The target is an Rrf2 family transcriptional regulator from bacteria, a protein that controls gene expression by binding DNA; the sequence shown may be only one domain of it. The binder is a nanobody, a single antibody domain with three variable loops (CDR1, CDR2 and CDR3) on a conserved framework. Structures and binding effects alike are computed estimates, not measurements, and would need experimental confirmation. Residues are numbered sequentially along each chain as shown.

Target sequence: MKVLNKETDYAVRALISLGMKPDGWVSAKVISGEQAIPYQFLRRILQELIRSGLVESKEGAGGGVRLGKNPAEIGVAEVIEIFQGKVQISECMFRKQLCSNRANCVLRHEIMRIERMVSSEFAKVTIGKLIDDLKAVEAMKG

Starting binder sequence: QVQLVESGGGLVQVGGSLRLSCVVSGSIDDIYIMGWYRQAPGKRREMVADIYSSGDAIYAGSVKGRFTISRDNAKKTSYLQMNNVKPEDTGVYYCRLIAKKGYWGQGTQVTVSS

A model of the two together, with the target as the first chain:
């Protein structure tokens, strides 16, 4: 079971990389190298982040990208919504119990409740918190 | 076609109150986040408040305790109640939403005068 898709994972990594560089514009190539994200895939991810307001871009020499929002205000749940929509724990057929299988209604209600709980927990996990945790881990290695 | 229309902006005295509204129209369901951002002259656009579909809200530190965001899911509307306004609250206020994609309004001017 995978809660986060590849786009979301890479987007979170890109946002962490940008949050570690709060001053100035960062090239997509730097992010691609640091986070081991395929360059063309990263460019598509950055476009979505720019459209949503999480990232700003500047064209031309000395340009690049930077965070468009305080990392402490970016919940992972927002990133999940942008790249994969609602958190899903079960197969689409359970969620789409159209007219064919009423016996699963009670289970479906519980799955949906759990999905809302998972989404609420991801809203509390911010890019800022992940950066702080990363800095704490790096300090312990030293 | 999704459109966000802000209203309620204008002139307000220091210490006063103002209420902004954002109405979302078009074919859109399951709006996950509704929010308000602002941009003062010569400054970057900044988040003021976000409210999740759960009702949980996040505020910028500069407005905590003074501003309240709320939403009416049936009307696809968010509200920003601005109390005890200060000169630094002057700027263009933008409505924003996240529903798999990000959408923005055109903005409404708020001017705080003494």
């Amino acid at each position: 079971m995978k809660v986060l898709n590849k786009e979301t994972d890479y987007a979170v990594r890109a946002l962490i990389s940008l949050g570690m560089k709060p001053d100035g514009w960062v090239s997509a190539k730097v992010i691609s190298g640091e986070q081991a994200i395929p360059y063309q895939f990263l460019r598509r991810i950055l476009q979505e982040l720019i459209r949503s307001g999480l990232v700003e871009s500047k064209e031309g020499a000395g340009g690049g990208v930077r965070l468009g929002k305080n990392p402490a205000e970016i919940g992972v749940a927002e990133v999940i919504e942008i790249f994969q929509g609602k958190v899903q724990i079960s197969e689409c057929m359970f969620r789409k119990q159209l007219c064919s299988n009423r016996a699963n209604c009670v289970l479906r209600h519980e799955i949906m409740r759990i999905e809302r709980m998972v989404s609420s927990e991801f809203a509390k996990v911010t890019i800022g918190k992940l950066i702080d945790d990363l800095k704490a881990v790096e300090a312990m290695k030293g | 076609q999704v459109q966000l229309v802000e209203s309620g902006g204008g002139l307000v005295q220091v210490g006063g109150s103002l209420r902004l509204s954002c109405v979302v129209s078009g074919s859109i369901d399951d709006i996950y986040i509704m929010g308000w951002y602002r941009q003062a002259p010569g400054k970057r656009r900044e988040m003021v408040a976000d409210i999740y579909s759960s009702g949980d809200a996040i505020y910028a530190g500069s407005v905590k305790g003074r501003f309240t965001i709320s939403r009416d899911n049936a009307k696809k509307t968010s509200y920003l109640q601005m109390n005890n306004v200060k000169p630094e609250d002057t700027g263009v206020y933008y409505c924003r939403l996240i529903a798999k994609k990000g959408y923005w309004g055109q903005g409404t001017q708020v001017t705080v005068s003494s």

The site on the target combines helical residues (among them Glu73, Ala77, Glu78, Glu81, Ile82 and Ala123) with a strand and loop region that includes Glu56, Arg66, Leu67 and Lys69. It is rich in charge, with small greasy patches between the charged groups. In the starting model, binder Asp50 (CDR2) forms a salt bridge with target Lys69, and binder Arg96 (CDR3) forms one with target Glu78. Binder Arg44, in the framework, pairs with target Glu56. Binder Tyr32 (CDR1) and Ile98 (CDR3) lie against the helices. Each design below is compared with the parent sequence, meaning the best design so far.

The first design makes one substitution in CDR3, Lys101 to Gly. Its interface score against the target is likely better than that of the parent sequence, and it becomes the new parent. Lys101 has no steady target contact, whereas Gly101 forms a backbone-to-backbone hydrogen bond with target Ile82. Removing a long, charged side chain may let the loop sit closer. Binder Ile58 and Ile98 also gain packing, against target Glu73 and Glu78 respectively.

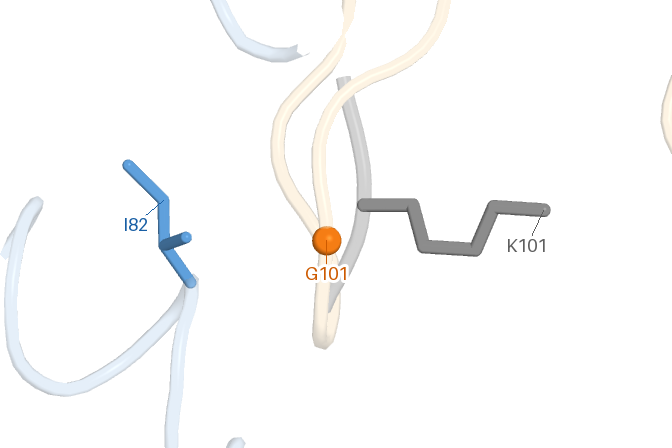
Lys101 to Gly in CDR3, with the old side chain in gray, the new residue in orange and target Ile82 in blue. Only one of the repeated predictions is pictured each time, with dashes for its possible hydrogen bonds; the text counts only contacts that most of the models share.

The second design carries Ile58 to Tyr, in CDR2. What this substitution produces, where the target is concerned, is predicted to be far weaker binding, and the parent sequence stays. Ile58 packs against target Glu73; with Tyr58 the model no longer settles on a binding arrangement it can trust. The bulky, rigid ring may fit poorly here, though no reliable contacts exist to show it.

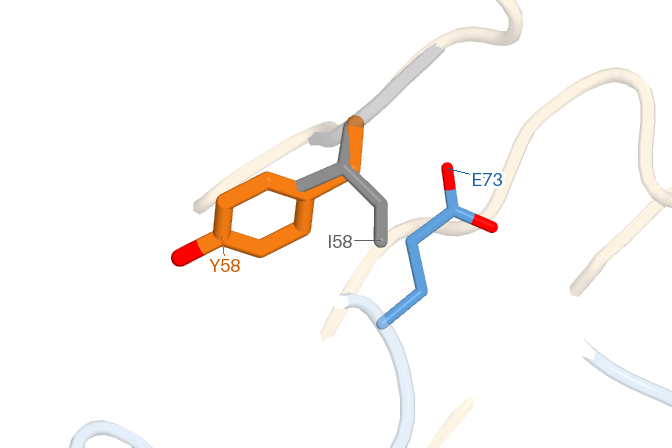
Ile58 to Tyr, laid onto the earlier design's pose, with target Glu73.

The third design pairs Tyr32 to Phe in CDR1 with Ile58 to Arg in CDR2. The variant is predicted to show stronger binding than the parent sequence, and it is carried forward. Phe32 keeps the packing on target Ala77 and Glu81 but gives up that on Glu78. Arg58 trades its predecessor's packing on Glu73 for a side-chain hydrogen bond to the backbone of target Ala123. Arginine's polar reach plausibly helps, but the two changes arrive together and their shares cannot be separated.

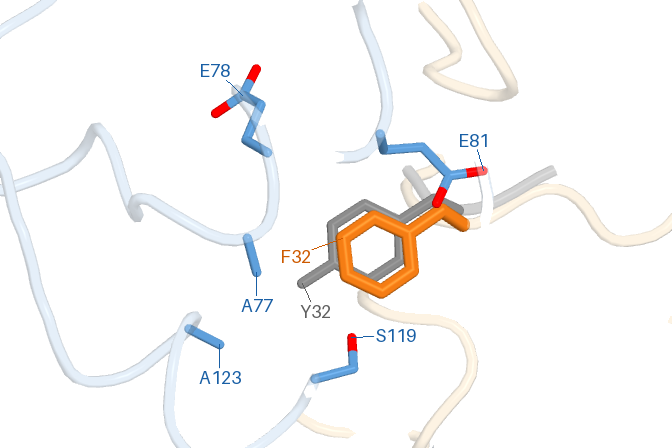
Tyr32 to Phe, with target Ala77, Glu78, Glu81, Ser119 and Ala123.

The fourth design substitutes Asp56 to Tyr, in CDR2. Its predicted affinity shows no clear departure from the parent sequence, which is retained. Asp56 has no steady target contact, while Tyr56 packs against target Ala123, and Arg58 regains packing on Glu73. Against this, the backbone-to-backbone hydrogen bonds from Lys100 to Glu81 and from Gly101 to Ile82 disappear, although the Lys100 backbone still bonds to Glu81 in another way. The new aromatic contact may simply be offset by the CDR3 losses.

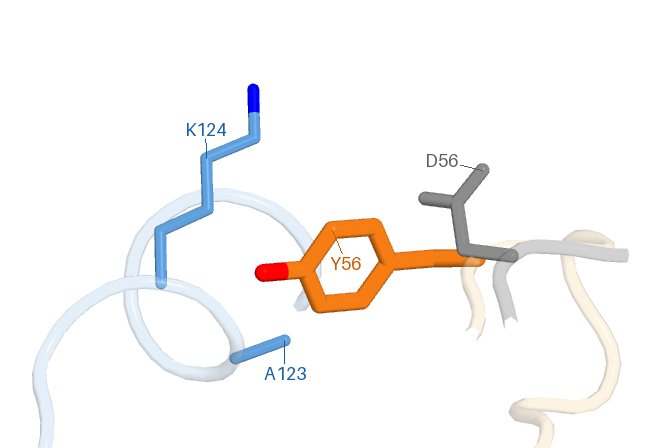
Asp56 to Tyr, with target Ala123 and Lys124.

The fifth design substitutes Arg96 to Leu, in CDR3. This form of the binder is predicted to grip the target far less tightly, so the parent sequence stays. Arg96 has a salt bridge with target Glu78 and a side-chain hydrogen bond to the backbone of Ser52, despite lying near the like-charged Lys69. Leucine can make neither interaction, which probably explains why the modelled complex loses its definition.

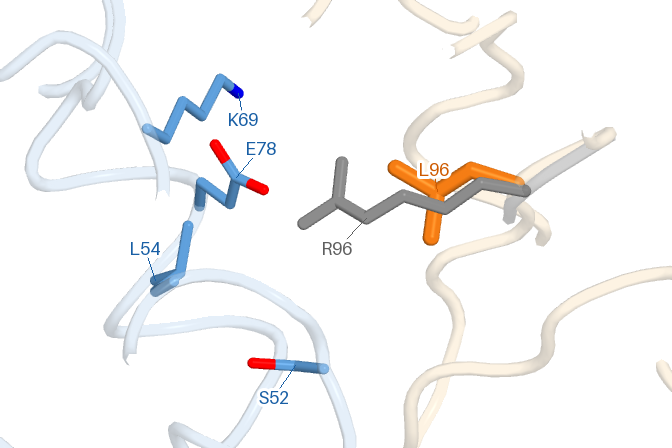
Arg96 to Leu, laid onto the earlier design's pose, with target Ser52, Leu54, Lys69 and Glu78.

The sixth design combines Ile33 to His in CDR1 with Asp50 to Trp in CDR2. Its interface score is likely far worse than that of the parent sequence, which is kept. In the parent, Ile33 packs on target Glu78 and Asp50 forms a salt bridge with Lys69. The variant yields no dependable placement on the target. Tryptophan has no charge to offer Lys69, a likely cost, but the effect of His33 is not isolated.

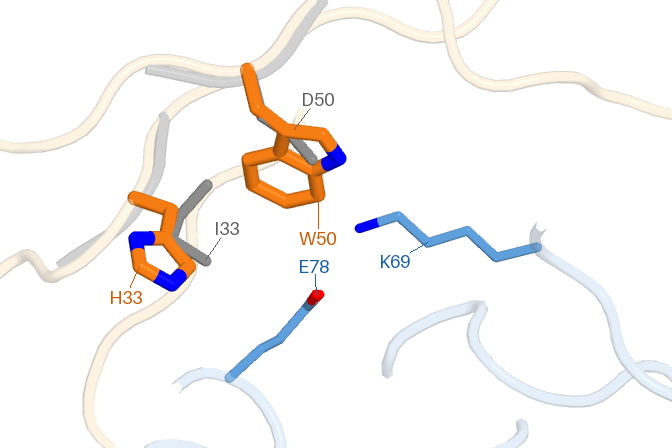
Ile33 to His and Asp50 to Trp, laid onto the earlier design's pose, with target Lys69 and Glu78.

The seventh design joins Asp56 to Tyr in CDR2 with Ile98 to Leu in CDR3. What the pair produces is predicted to be far weaker binding, and the parent sequence remains. Tyr56 packs on target Ala123 and Lys124. Leu98 still touches Glu78 and Ile82 but exchanges Glu81 for Ser52, while Asp50 loses its salt bridge with Lys69 and Arg44 its packing on Arg66. Since Asp56 to Tyr alone is roughly neutral, suspicion falls on Leu98, at least in this combination.

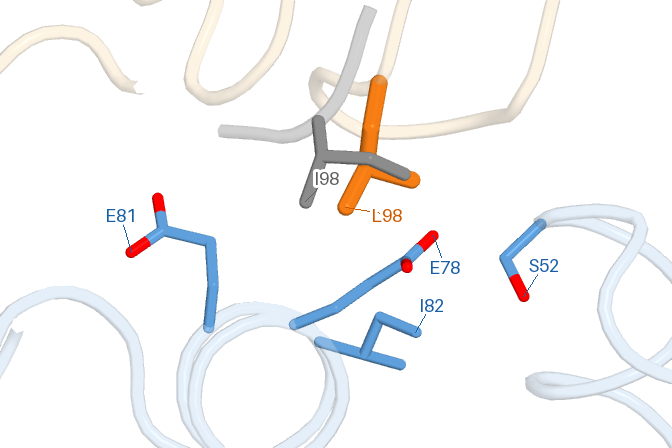
Ile98 to Leu, with target Ser52, Glu78, Glu81 and Ile82.

The eighth design makes two CDR2 substitutions, Tyr52 to Lys and Tyr59 to Arg. The variant is predicted to show far weaker binding than the parent sequence, which stays in place. Tyr52 packs on target Ala123, and Tyr59 only grazes Glu73. With both replaced, the model finds no reliable pose. Lysine is a poor substitute for an aromatic ring against a small greasy residue, though the share of each change is unknown.

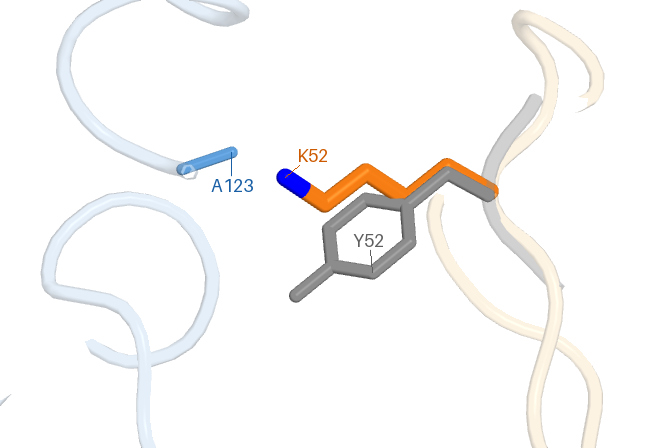
Tyr52 to Lys, laid onto the earlier design's pose, with target Ala123.

The ninth design pairs Asp50 to Thr in CDR2 with Arg96 to Ser in CDR3. Its predicted affinity shows a large decline from the parent sequence, which is kept. Thr50 makes only slight contact with target Lys69, and Ser96 has no steady contact at all. The salt bridges to Lys69 and Glu78 are both gone, and these short, uncharged side chains cannot restore them. A backbone hydrogen bond from Lys100 to Glu81 evidently does not compensate.

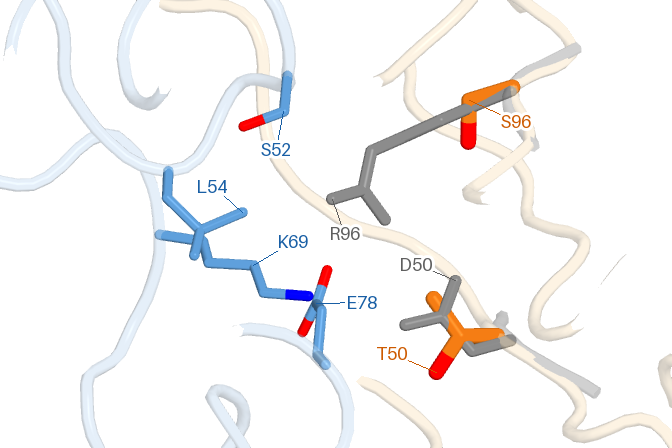
Asp50 to Thr and Arg96 to Ser, with target Ser52, Leu54, Lys69 and Glu78.

The tenth design changes two neighbors in CDR3, Lys100 to Tyr and Gly101 to Met. This form is predicted to grip the target far less tightly, and the parent sequence stands. There, Lys100 packs on target Gly85 and both residues make backbone-to-backbone hydrogen bonds, to Glu81 and Ile82. The variant has no trustworthy pose. Added bulk at position 101 may disturb this close backbone contact, but the two changes are not tested apart.

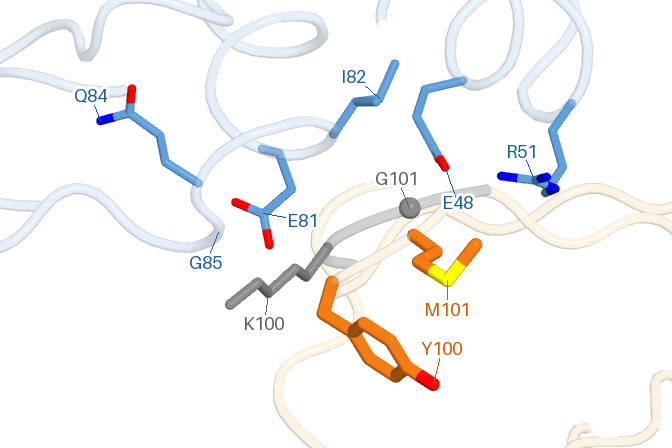
Lys100 to Tyr and Gly101 to Met, laid onto the earlier design's pose, with target Glu48, Arg51, Glu81, Ile82, Gln84 and Gly85.

The eleventh design combines Phe32 to Leu in CDR1 with Arg96 to Phe in CDR3. Its interface score is likely far worse than that of the parent sequence, which is retained. Phe32 packs on target Ala77 and Glu81, and Arg96 holds Glu78 and the Ser52 backbone. The model cannot place the variant with confidence. Phenylalanine carries no charge to pair with Glu78, a probable cause; what Leu32 contributes remains open.

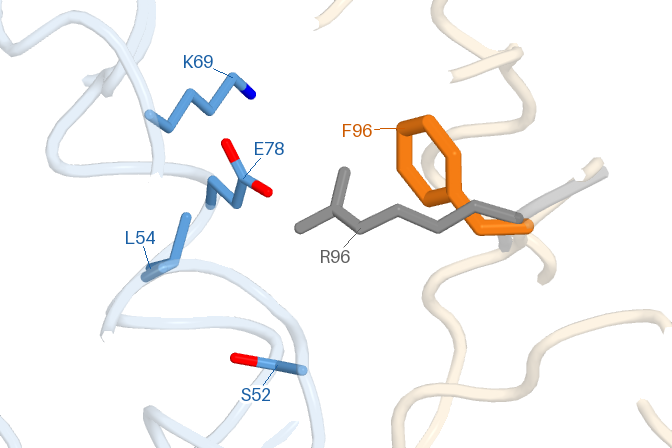
Arg96 to Phe, laid onto the earlier design's pose, with target Ser52, Leu54, Lys69 and Glu78.

The twelfth design makes the single CDR3 substitution Ile98 to Leu. What it produces is predicted to be far weaker binding, so the parent sequence continues. Ile98 packs on target Glu78, Glu81 and Ile82, whereas the Leu98 variant gives no well-defined interface. The two side chains are equally greasy and equal in size, so the difference presumably lies in their shape.

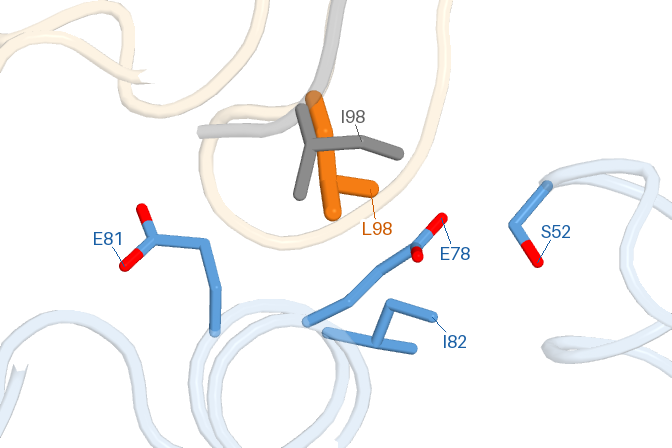
Ile98 to Leu, with target Ser52, Glu78, Glu81 and Ile82.

The thirteenth design pairs Phe32 to Tyr in CDR1 with Tyr59 to Arg in CDR2. The variant is predicted to show weaker binding than the parent sequence, which is kept. Tyr32 actually adds packing on target Glu78 to that on Ala77 and Glu81. Arg59 loses even the faint contact Tyr59 has with Glu73, and Tyr52 no longer packs on Ala123. The CDR2 losses may outweigh the CDR1 gain, but neither substitution can be blamed alone.

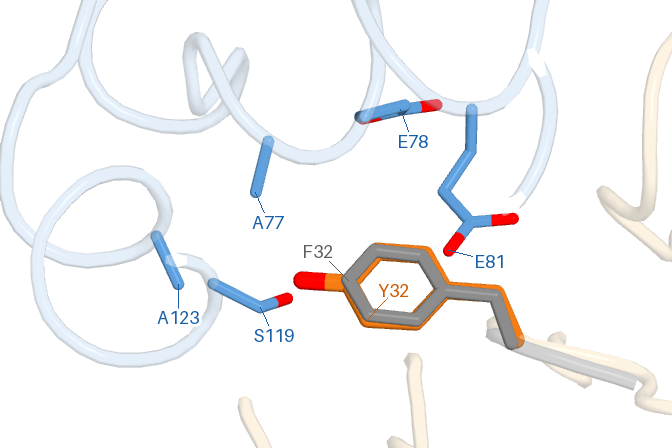
Phe32 to Tyr, with target Ala77, Glu78, Glu81, Ser119 and Ala123.

The fourteenth design combines Tyr52 to His in CDR2 with Arg96 to Lys in CDR3. Its predicted affinity falls far below that of the parent sequence, which remains. His52 swaps packing on target Ala123 for a hydrogen bond and packing with Glu81. Lys96 keeps the hydrogen bond to the Ser52 backbone but not the salt bridge with Glu78. Phe32 also shifts from Ala77 toward Gly85 and Lys86. Positive charge alone thus seems insufficient at position 96, with the caveat that His52 changes too.

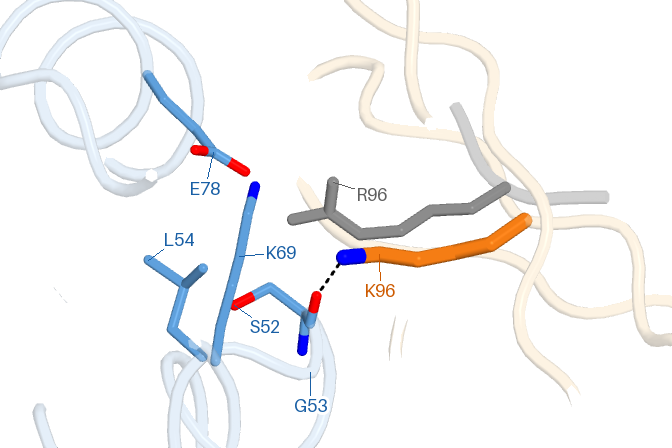
Arg96 to Lys, with target Ser52, Gly53, Leu54, Lys69 and Glu78.

The fifteenth design makes two adjacent CDR2 substitutions, Asp56 to Tyr and Ala57 to Thr. This form is predicted to grip the target more tightly than the parent sequence, and it becomes the new parent. Tyr56 packs on target Ala123 and Lys124, where Asp56 has no steady contact, and Arg58 adds packing on Glu73. The backbone bond from Gly101 to Ile82 is lost. Asp56 to Tyr alone is about neutral, so Thr57 appears to matter alongside it, yet Thr57 touches nothing steadily and the contacts do not explain its benefit.

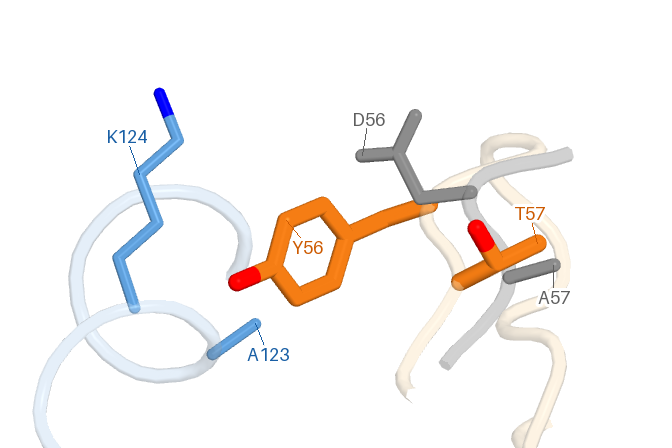
Asp56 to Tyr and Ala57 to Thr, with target Ala123 and Lys124.

The sixteenth design pairs Tyr52 to Leu with Arg58 to Val, both in CDR2. Its interface score is likely worse than that of the parent sequence, which stays. Leu52 scarcely reaches target Ala123, and Val58 keeps the packing on Glu73 but cannot make the hydrogen bond to the Ala123 backbone. Tyr37 also loses its contacts with Lys69. Losing an aromatic ring and a polar group together plausibly loosens this edge, without showing which matters more.

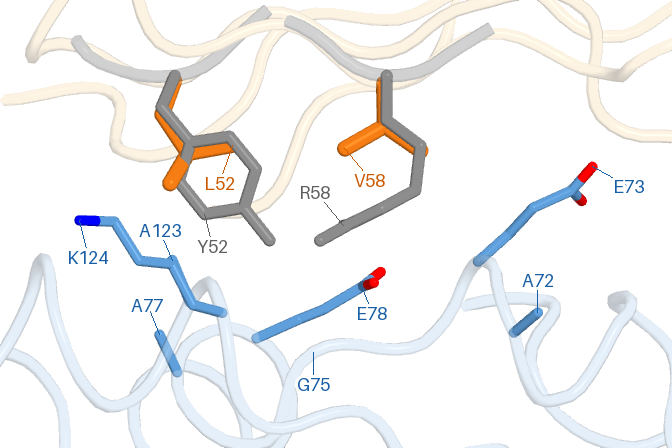
Tyr52 to Leu and Arg58 to Val, with target Ala72, Glu73, Gly75, Ala77, Glu78, Ala123 and Lys124.

The seventeenth design again substitutes Ile98 to Leu, now beside Tyr56 and Thr57. What it produces is predicted to be weaker binding, and the parent sequence is kept. Leu98 packs on target Glu78 as well as on Glu81 and Ile82, so its own contacts do not account for the decline. However, Trp104 loses its hydrogen bond to the Arg51 backbone and its packing on Ser52, which suggests that leucine's different shape disturbs its surroundings.

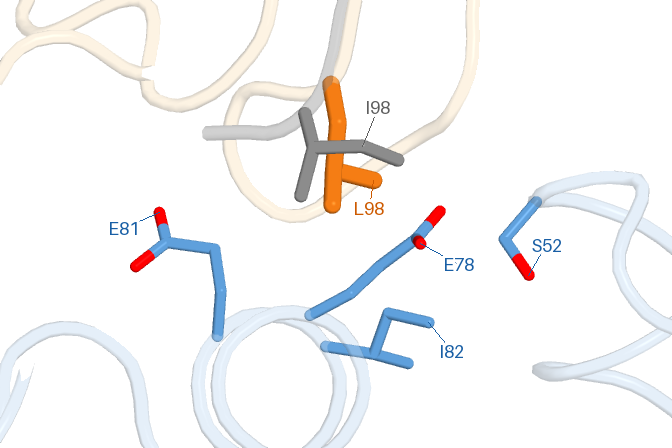
Ile98 to Leu, with target Ser52, Glu78, Glu81 and Ile82.

The best design overall is therefore the fifteenth, which carries Phe32, Tyr56, Thr57, Arg58 and Gly101. It is predicted to bind far better than the starting sequence, through a confidently modelled interface.

Final binder sequence: QVQLVESGGGLVQVGGSLRLSCVVSGSIDDIFIMGWYRQAPGKRREMVADIYSSGYTRYAGSVKGRFTISRDNAKKTSYLQMNNVKPEDTGVYYCRLIAKGGYWGQGTQVTVSS

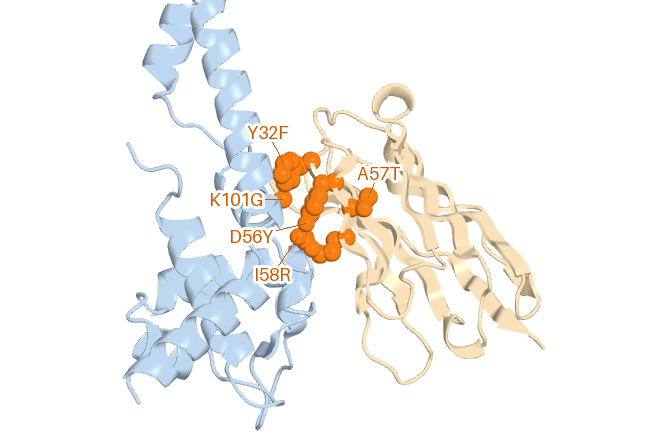
The whole final complex, with the target in pale blue, the binder in pale orange and the side chains that differ from the start as orange spheres.

Taken together, the predictions favor a binder that answers this target's charges precisely and fills the small greasy patches between them. Position 96 calls for arginine, facing target Glu78 and the Ser52 backbone: leucine alone fares far worse, and serine, phenylalanine and lysine do so in combinations. Position 50 seems to need an acid for Lys69, although its replacements are tried only alongside other changes. Position 98 favors isoleucine, since leucine does worse every time. In CDR2, an aromatic residue at 52 suits Ala123, and arginine at 58 can reach the Ala123 backbone, while tyrosine at 58 is best avoided. Tyrosine at 56 adds packing near Ala123 and Lys124 but shows a benefit only with Thr57, for reasons the contacts leave open. Phenylalanine at 32 and glycine at 101 belong to the best design; the glycine helps on its own at first, though its bond to Ile82 is absent from the final model. Framework residues Arg44, Tyr37, Met47 and Trp104 also contact the target, but none is varied here, so their importance remains untested.